# A nanobody against a DapH/DapD/GlmU-related protein

The starting design is a 113-residue nanobody that sits against the C-terminal strand and neighboring loops of its target, a DapH/DapD/GlmU-related protein from Actinomycetes.

Target, possibly one domain of the protein: MTGCFINFDAVFLDPAPITLGNHVQIGPRCQLLTPLHPMEDHEARKAGVESAGPITIGNNVWLGGGVIVCPNVTIGDNVVIGAGSVVTRDIPSHTFAAGYPARVKREI

Starting nanobody: QVQLVESGGGLVQPGRSLRLSCAASGYDDKIVVMAWYRQAPGKQRELVASISYRGRTEYADSVKGRFTISRDNGKNTVYLQMNSLKPEDTAVYYCNVDASDYWGQGTQVTVSS

Folding the sequences together gives this model.
Amino acid sequence: MTGCFINFDAVFLDPAPITLGNHVQIGPRCQLLTPLHPMEDHEARKAGVESAGPITIGNNVWLGGGVIVCPNVTIGDNVVIGAGSVVTRDIPSHTFAAGYPARVKREI
Amino acid sequence: QVQLVESGGGLVQPGRSLRLSCAASGYDDKIVVMAWYRQAPGKQRELVASISYRGRTEYADSVKGRFTISRDNGKNTVYLQMNSLKPEDTAVYYCNVDASDYWGQGTQVTVSS
């Protein structure tokens, strides 16, 4: 990867791979989180069962400050994520997405 | 109330074709991106193809050259033409709009030799 910039206090939890393309700009306090714990299986969660889902970010992507990216998410090329968004699903290339959860708002 | 209704699935032999459609209703504004996902038993839901309002498409590598996504902007309907079907294409197919949390019941595609 080349041309990437990662701002202050970004968190990368990578028990599964986090892959960045070229020219990725990561705003301050972004969190890329690959760990998973059981949500519905209360006994497994109590027992400390965990897994992980990878995160892939394409080329020429800007994550606004405070963006959280959840496990098992692919963000395409030429994407902008609005500050403070929580990305729970794949984001297609050439879009702006924002919100809690992030949704595509416009084509760019 | 947002609704997504998928249709067109079925049981077919390898090498055959199916055409899926999905109608989206309950949207007042332009739908920017429409997409097809699929989920096979024991696997996570994965992107198959997407198409933007302006016609930009993306495909999973596993379906490139075999599947074609299209949309009718006037009807808020997305289609998936699936040619040269393989057993590994067996899954429930779901449509999605604008990376939202809304999912319909899906449509089952079974490719059996």
């Amino acid at each position: 990867m080349t041309g990437c910039f990662i701002n202050f206090d970004a968190v990368f939890l990578d028990p599964a791979p986090i892959t960045l393309g070229n020219h990725v700009q990561i705003g301050p306090r972004c969190q890329l989180l690959t760990p998973l714990h059981p949500m519905e299986d209360h006994e497994a969660r109590k027992a400390g069962v965990e897994s992980a889902g990878p995160i892939t970010i394409g080329n020429n992507v800007w994550l606004g400050g405070g963006v959280i990216v959840c496990p098992n998410v692919t963000i395409g090329d030429n994407v902008v994520i609005g500050a403070g968004s929580v990305v729970t699903r794949d984001i297609p290339s050439h879009t702006f997405a924002a919100g809690y959860p992030a949704r595509v708002k416009r084509e760019i | 109330q947002v609704q997504l209704v998928e249709s067109g699935g079925g049981l077919v032999q390898p090498g055959r074709s199916l055409r899926l459609s999905c109608a989206a209703s309950g949207y007042d504004d332009k739908i920017v991106v429409m997409a097809w996902y699929r989920q096979a038993p024991g696997k996570q839901r994965e992107l198959v193809a997407s198409i933007s309002y302006r016609g930009r498409t993306e495909y999973a590598d596993s379906v490139k050259g075999r599947f074609t996504i299209s949309r009718d902007n006037g009807k808020n309907t997305v289609y998936l033409q699936m040619n040269s079907l393989k057993p590994e294409d067996t899954a429930v197919y779901y449509c999605n709009v604008d990376a939202s949390d809304y999912w319909g019941q899906g449509t089952q595609v079974t490719v059996s030799s």

Numbering is sequential along each chain and follows no antibody scheme. All structures and binding outcomes here come from computation, not experiment.

In CDR1, Val32 lies against the target's Val104, Arg106 and Glu107, and Val33 against its Pro92. In CDR2, Ser52, Arg54 and Arg56 gather around target Glu107, while Glu58 hydrogen-bonds to target Ser93. In CDR3, Asp98 pairs backbone to backbone with target Val104, Ser100 rests against target Arg103, and Asp101 forms a salt bridge with target Arg89.

Each mutant is built from and compared with the template, the best design so far.

## CDR3 and CDR2 along the target's strand and loops

The V32F, R56D, S100L mutant is predicted to bind far less tightly than the template, and it cannot be placed reliably on the target. Phe32 may crowd the strand, and Asp56 puts a negative charge where arginine paired with target Glu107. With Leu100 also present, no single replacement can be blamed.

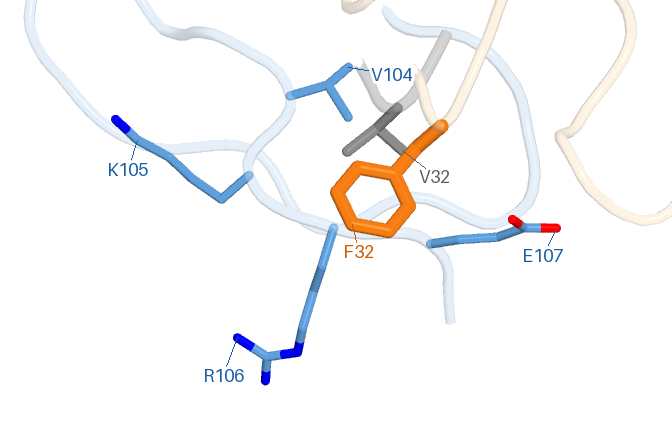
V32F beside target Val104 to Glu107, with the old side chain gray, the new one orange and target residues blue, as in all the close-ups. These views use one predicted model apiece and draw its polar contacts as dashes; the text goes by what most predictions agree on, which may be fewer bonds.

Relative to the template, A99D makes the modelled interaction much weaker. Ala99 only grazes the target, near Asp90, Ile91 and Val104, and the aspartate leaves the binding position uncertain. A carboxylate is probably unwelcome beside an acid and greasy side chains.

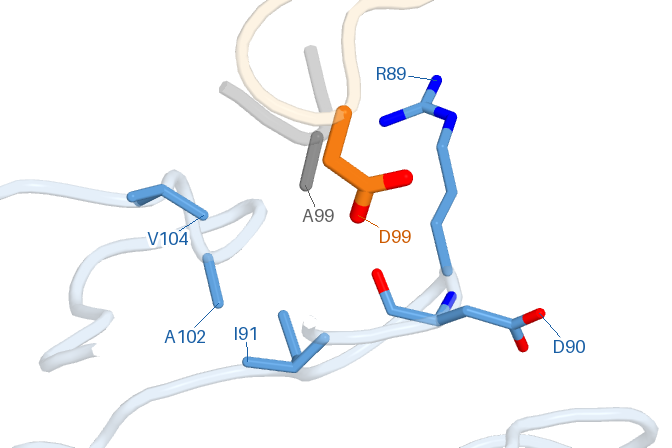
A99D with target Arg89, Asp90, Ile91, Ala102 and Val104.

Following T57I, A99M and D101E, the complex is predicted to be more stable, and this mutant becomes the template. Met99 reaches the target's Pro92 and Val104, nonpolar surfaces that suit it. The longer Glu101 trades the salt bridge with target Arg89 for one with Arg103 and leans on target Pro101. Binder Val33 also gains contact with Val104, while position 57 makes no lasting contact before or after. The credit belongs to the set.

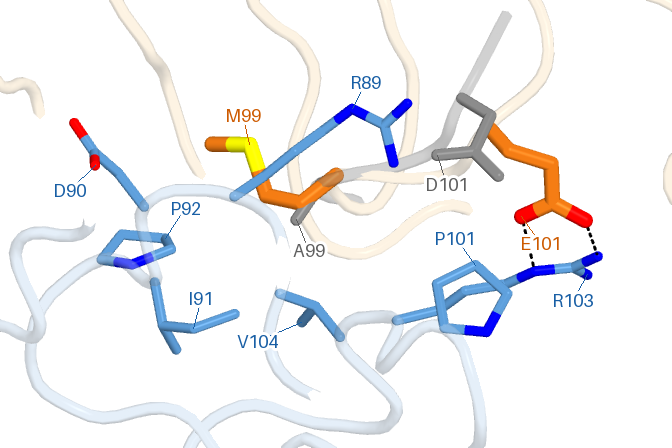
A99M and D101E with target Arg89, Pro92, Pro101, Arg103 and Val104.

The R56N replacement is about neutral for predicted affinity, so the template stays. Arg56 lies against target His94 in this template, whereas asparagine hydrogen-bonds to the backbone of target Ser93. One contact seems to compensate for the other.

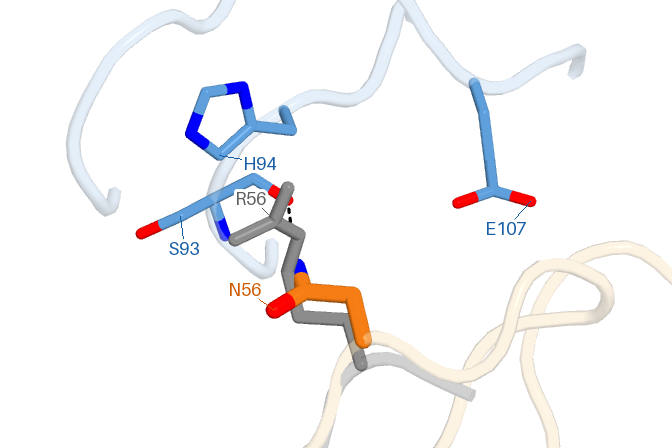
R56N with target Ser93, His94 and Glu107.

With S100H, the mutant falls far below the template in predicted binding. Ser100 nestles against target Arg103, but histidine yields no dependable model of the complex. The ring may be too bulky, which would also fit the earlier mutant containing Leu100.

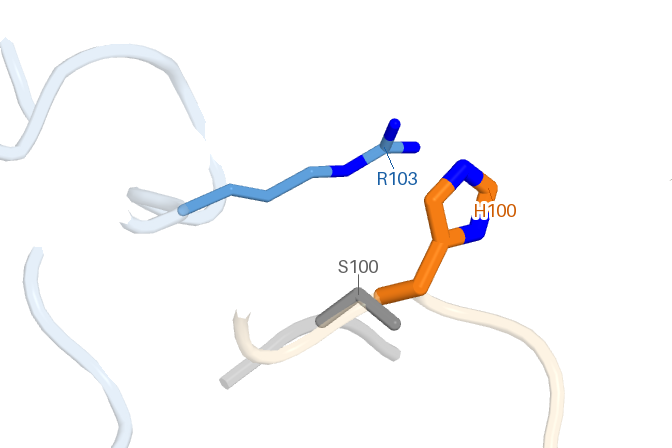
S100H laid onto the template's pose, beside target Arg103.

Carrying S50N, the nanobody is expected to bind much as the template does, and the replacement is not kept. Serine and asparagine both merely brush target Pro92, so little changes at the interface.

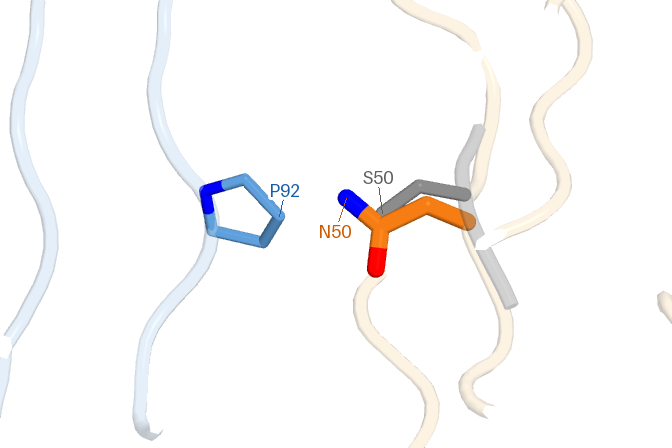
S50N beside target Pro92.

Taken alone, E101I is predicted to loosen binding greatly. Glu101 touches target Pro101 and pairs with target Arg103; with isoleucine, no convincing arrangement emerges. The acid probably matters, since a hydrocarbon cannot answer the arginine's charge.

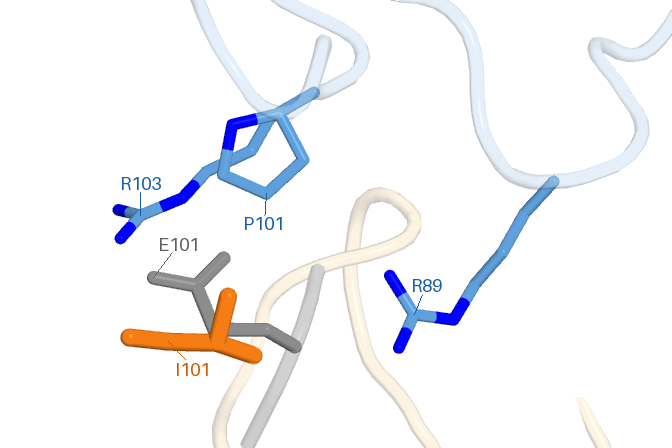
E101I laid onto the template's pose, with target Arg89, Pro101 and Arg103.

Together, R54L, D98S and S100L make the computed interaction far weaker, leaving the docking unresolved. Leu54 cannot keep arginine's salt bridge to target Glu107, Ser98 alters a residue lying along target Val104, and Leu100 again adds bulk by target Arg103. Their effects cannot be separated.

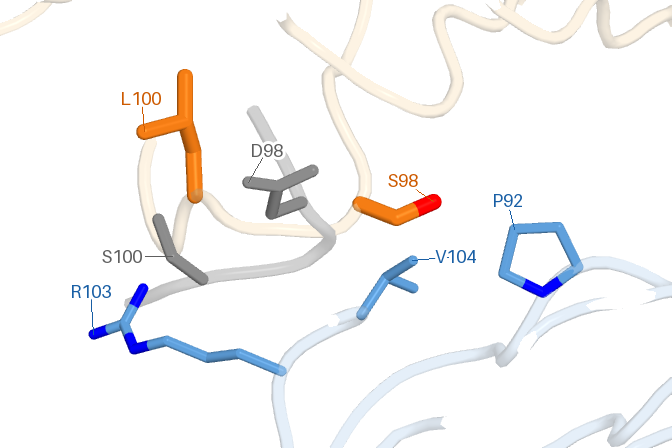
D98S and S100L with target Pro92, Arg103 and Val104.

## The strand from Val104 to Glu107

After K30M, the modelled complex is more stable, and this mutant is the new template. Lys30 has no persistent partner, whereas methionine lies along target Arg106. Removing a positive charge near the target's Lys105 and Arg106 plausibly lets the loop approach.

The nanobody also shifts. Its Asp29 gains a salt bridge to target Lys105, Val32 reaches target Thr95, and the Tyr53 backbone hydrogen-bonds to target Glu107. In exchange, Val33 leaves Val104, Ser52 fits less closely against Glu107, and Arg54 loses its salt bridge.

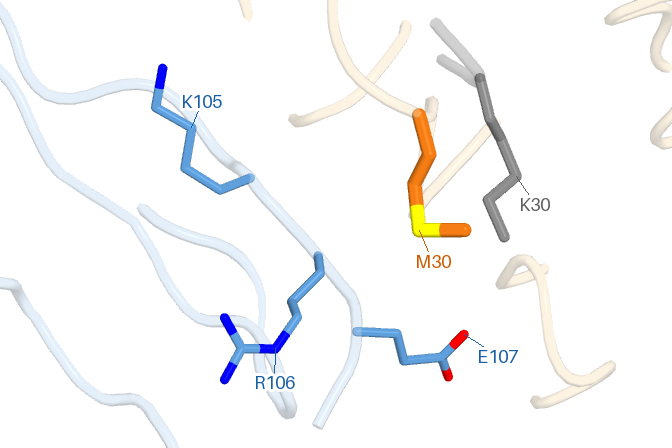
K30M with target Lys105, Arg106 and Glu107.

The S52R replacement sharply reduces predicted affinity. Serine hydrogen-bonds to target Glu107, while arginine lies against that residue and bonds to target Ser93 instead. Binder Tyr53 and Arg54 each lose a hydrogen bond to Glu107, and Val32 leaves target Thr95. Despite its complementary charge, arginine seems too large here.

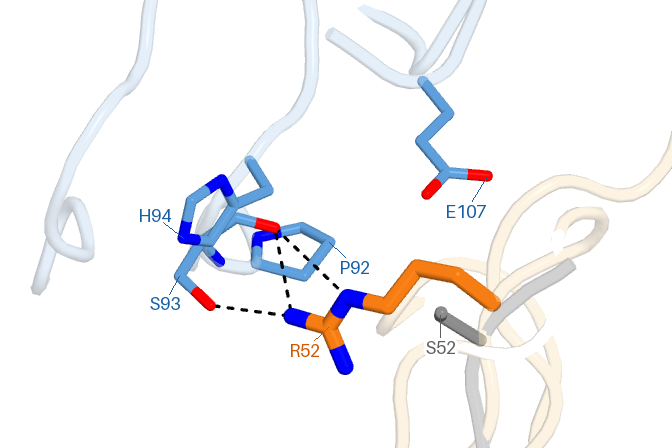
S52R with target Pro92, Ser93, His94 and Glu107.

The D98N mutant far outperforms the template in predicted binding and takes its place. Both residues lie against target Val104, so the contacts do not explain the gain. One possibility is that a neutral amide of the same shape is easier to bury beside the valine than a charged acid.

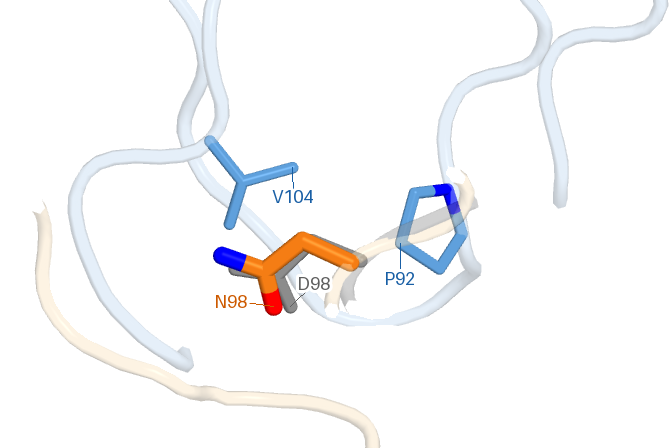
D98N with target Pro92 and Val104.

With R56P, the nanobody is expected to be a much weaker binder. In this template Arg56 touches target His94 and forms a salt bridge with target Glu107; proline holds neither. Binder Ser52, Tyr53 and Arg54 also lose hydrogen bonds to Glu107, and new contacts from Asp29 and Met30 to the strand do not compensate. Since asparagine was tolerated earlier, proline's constrained backbone may matter more than the lost charge.

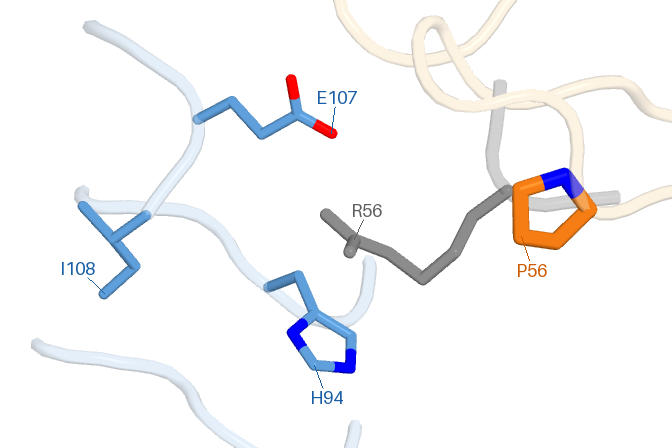
R56P with target His94, Glu107 and Ile108.

On its own, S52G is predicted to make binding far less tight. Glycine has no hydroxyl to offer target Glu107 and scarcely meets it. Binder Arg56 loses its salt bridge too, and Val32 parts from target Thr95. As both shrinking and enlarging Ser52 are costly, its short hydrogen bond probably organizes this corner.

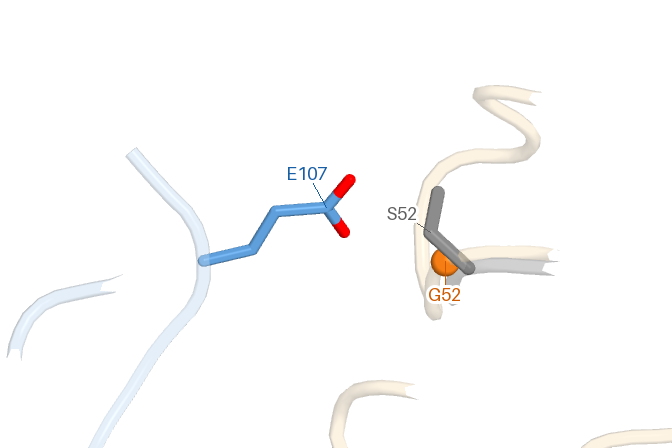
S52G beside target Glu107.

## The Pro92 patch and the CDR1 edge

Compared with the template, N98Y makes the modelled interaction much weaker. Tyrosine extends beyond asparagine's partner, target Val104, to Asp90 and Pro92, and the nanobody moves. Binder Tyr37 and Glu101 gain hydrogen bonds to target Asp90 and Thr88, respectively. However, CDR1 loses its contacts with target Lys105 (from Asp29), Arg106 (from Met30) and Thr95 (from Val32). The ring seems to gain local contact at the expense of the overall fit.

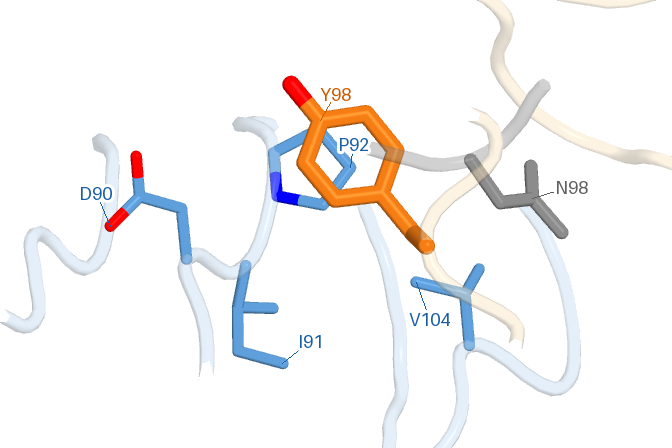
N98Y with target Asp90, Ile91, Pro92 and Val104.

Following S52N, N98Y and Y102S, the predicted complex is far less stable, with no well-defined orientation. The mutant replaces the serine that bonds to target Glu107 and repeats Tyr98, already costly alone. Binder Tyr102 only skims target Arg103, and the effect of changing it remains unknown.

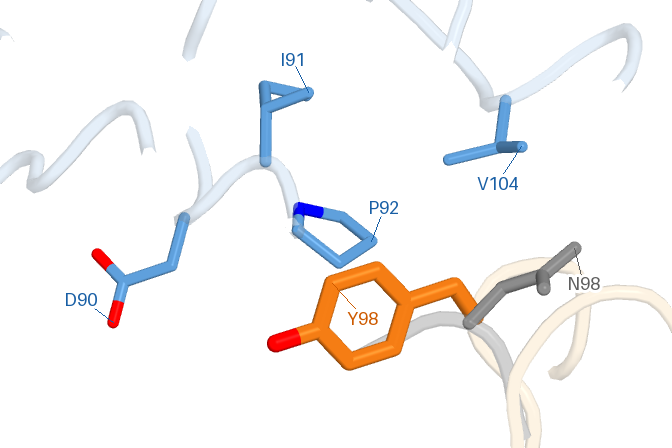
N98Y with target Asp90, Ile91, Pro92 and Val104.

The replacements D29Q, S52H and Y53R greatly reduce computed affinity. Gln29 still touches target Arg103 but has a hydrogen bond to Lys105 in place of a salt bridge. His52 leans on target Glu107 and bonds to the target's Ser93 backbone instead. Arg53 loses the backbone bond to Glu107, and binder Arg56 loses its salt bridge. Weakened pairing at both sites may contribute.

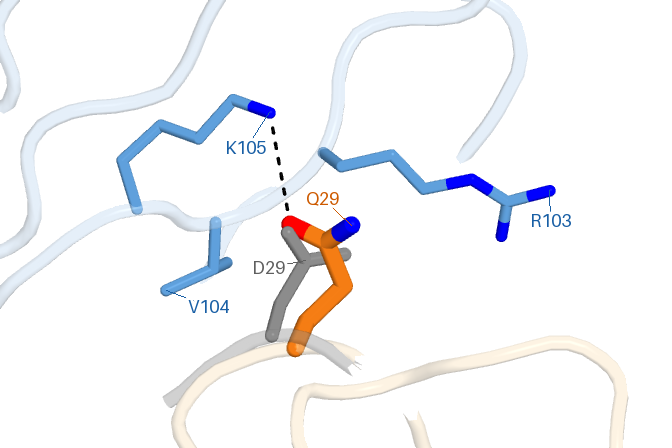
D29Q with target Arg103, Val104 and Lys105.

The M30E, V33H, M99T mutant underperforms the template in predicted binding. Glu30 gives up methionine's close contact with target Arg106, despite the favorable charge. His33 stays against target Pro92, as does Thr99, which also hydrogen-bonds to the target's Asp90 backbone. Binder Val32 loses target Thr95. Reduced nonpolar contact is a plausible cause, though no replacement is isolated.

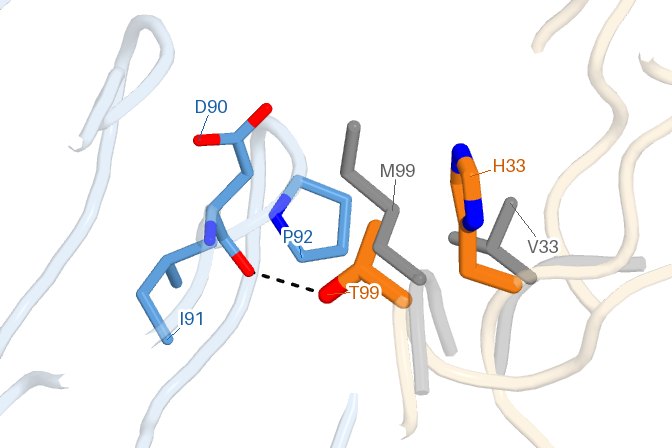
M99T and V33H with target Asp90, Ile91 and Pro92.

Bearing N98L, the nanobody is expected to bind much more weakly, and its placement becomes uncertain. Leucine might seem a natural partner for target Val104, but this result and Tyr98 suggest that the site needs a compact polar side chain as well as neutrality.

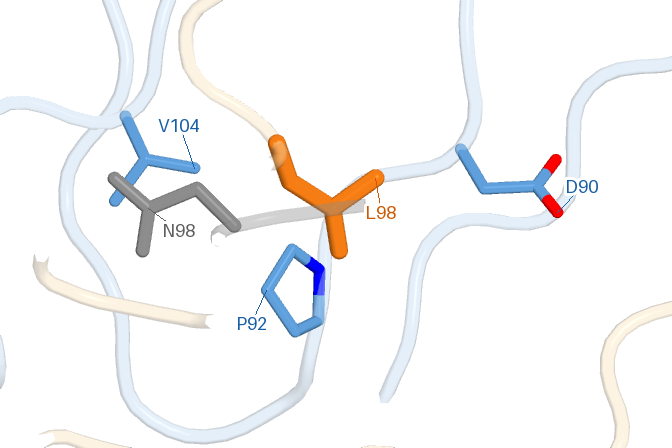
N98L with target Asp90, Pro92 and Val104.

By itself, Y27D is predicted to make binding less tight. Tyr27 makes only glancing contact with target Arg103, and aspartate forms no steady pair with it. So small a contact change does not explain the loss; the tyrosine may help shape CDR1.

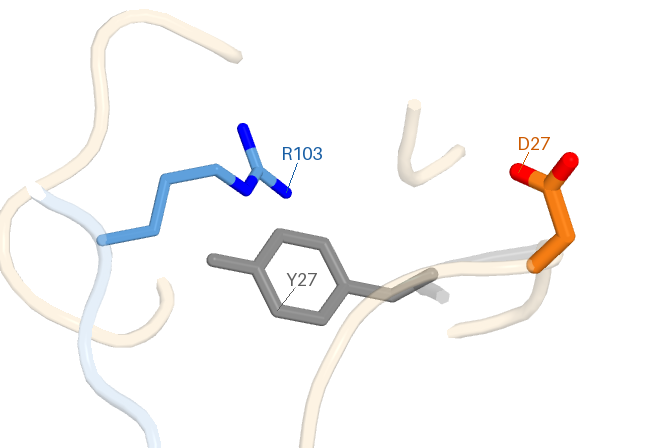
Y27D beside target Arg103.

## What the interface asks for

The best design carries K30M, T57I, D98N, A99M and D101E. It is predicted to bind far better than the starting nanobody, with a confidently modelled interface.

Final nanobody: QVQLVESGGGLVQPGRSLRLSCAASGYDDMIVVMAWYRQAPGKQRELVASISYRGRIEYADSVKGRFTISRDNGKNTVYLQMNSLKPEDTAVYYCNVNMSEYWGQGTQVTVSS

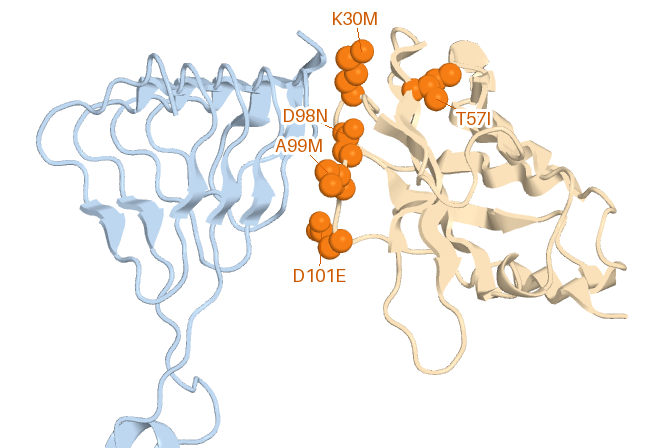
The final complex, with the target pale blue, the binder pale orange and side chains that differ from the start shown as orange spheres.

The predictions favor a binder that follows the target's strand from Arg103 to Glu107 while covering Pro92. Around target Glu107, they favor the small hydroxyl of Ser52, supported by backbone hydrogen bonds from Tyr53 and Arg54. Binder position 56 takes arginine and, in an earlier template, asparagine.

Acids at binder positions 29 and 101 meet target Lys105 and Arg103. Between the charged pairs, the favored residues are uncharged: Met30 along target Arg106, Val32 on the strand, Val33 and Met99 over target Pro92, and the compact amide of Asn98 against target Val104.

The predictions argue against aspartate at binder position 27 or 99, glycine or a large side chain at 52, proline at 56, leucine or tyrosine at 98, bulk at 100, and a hydrophobic replacement for the acid at 101. A complementary charge or an added contact appears useful only when the rest of the interface can stay in place.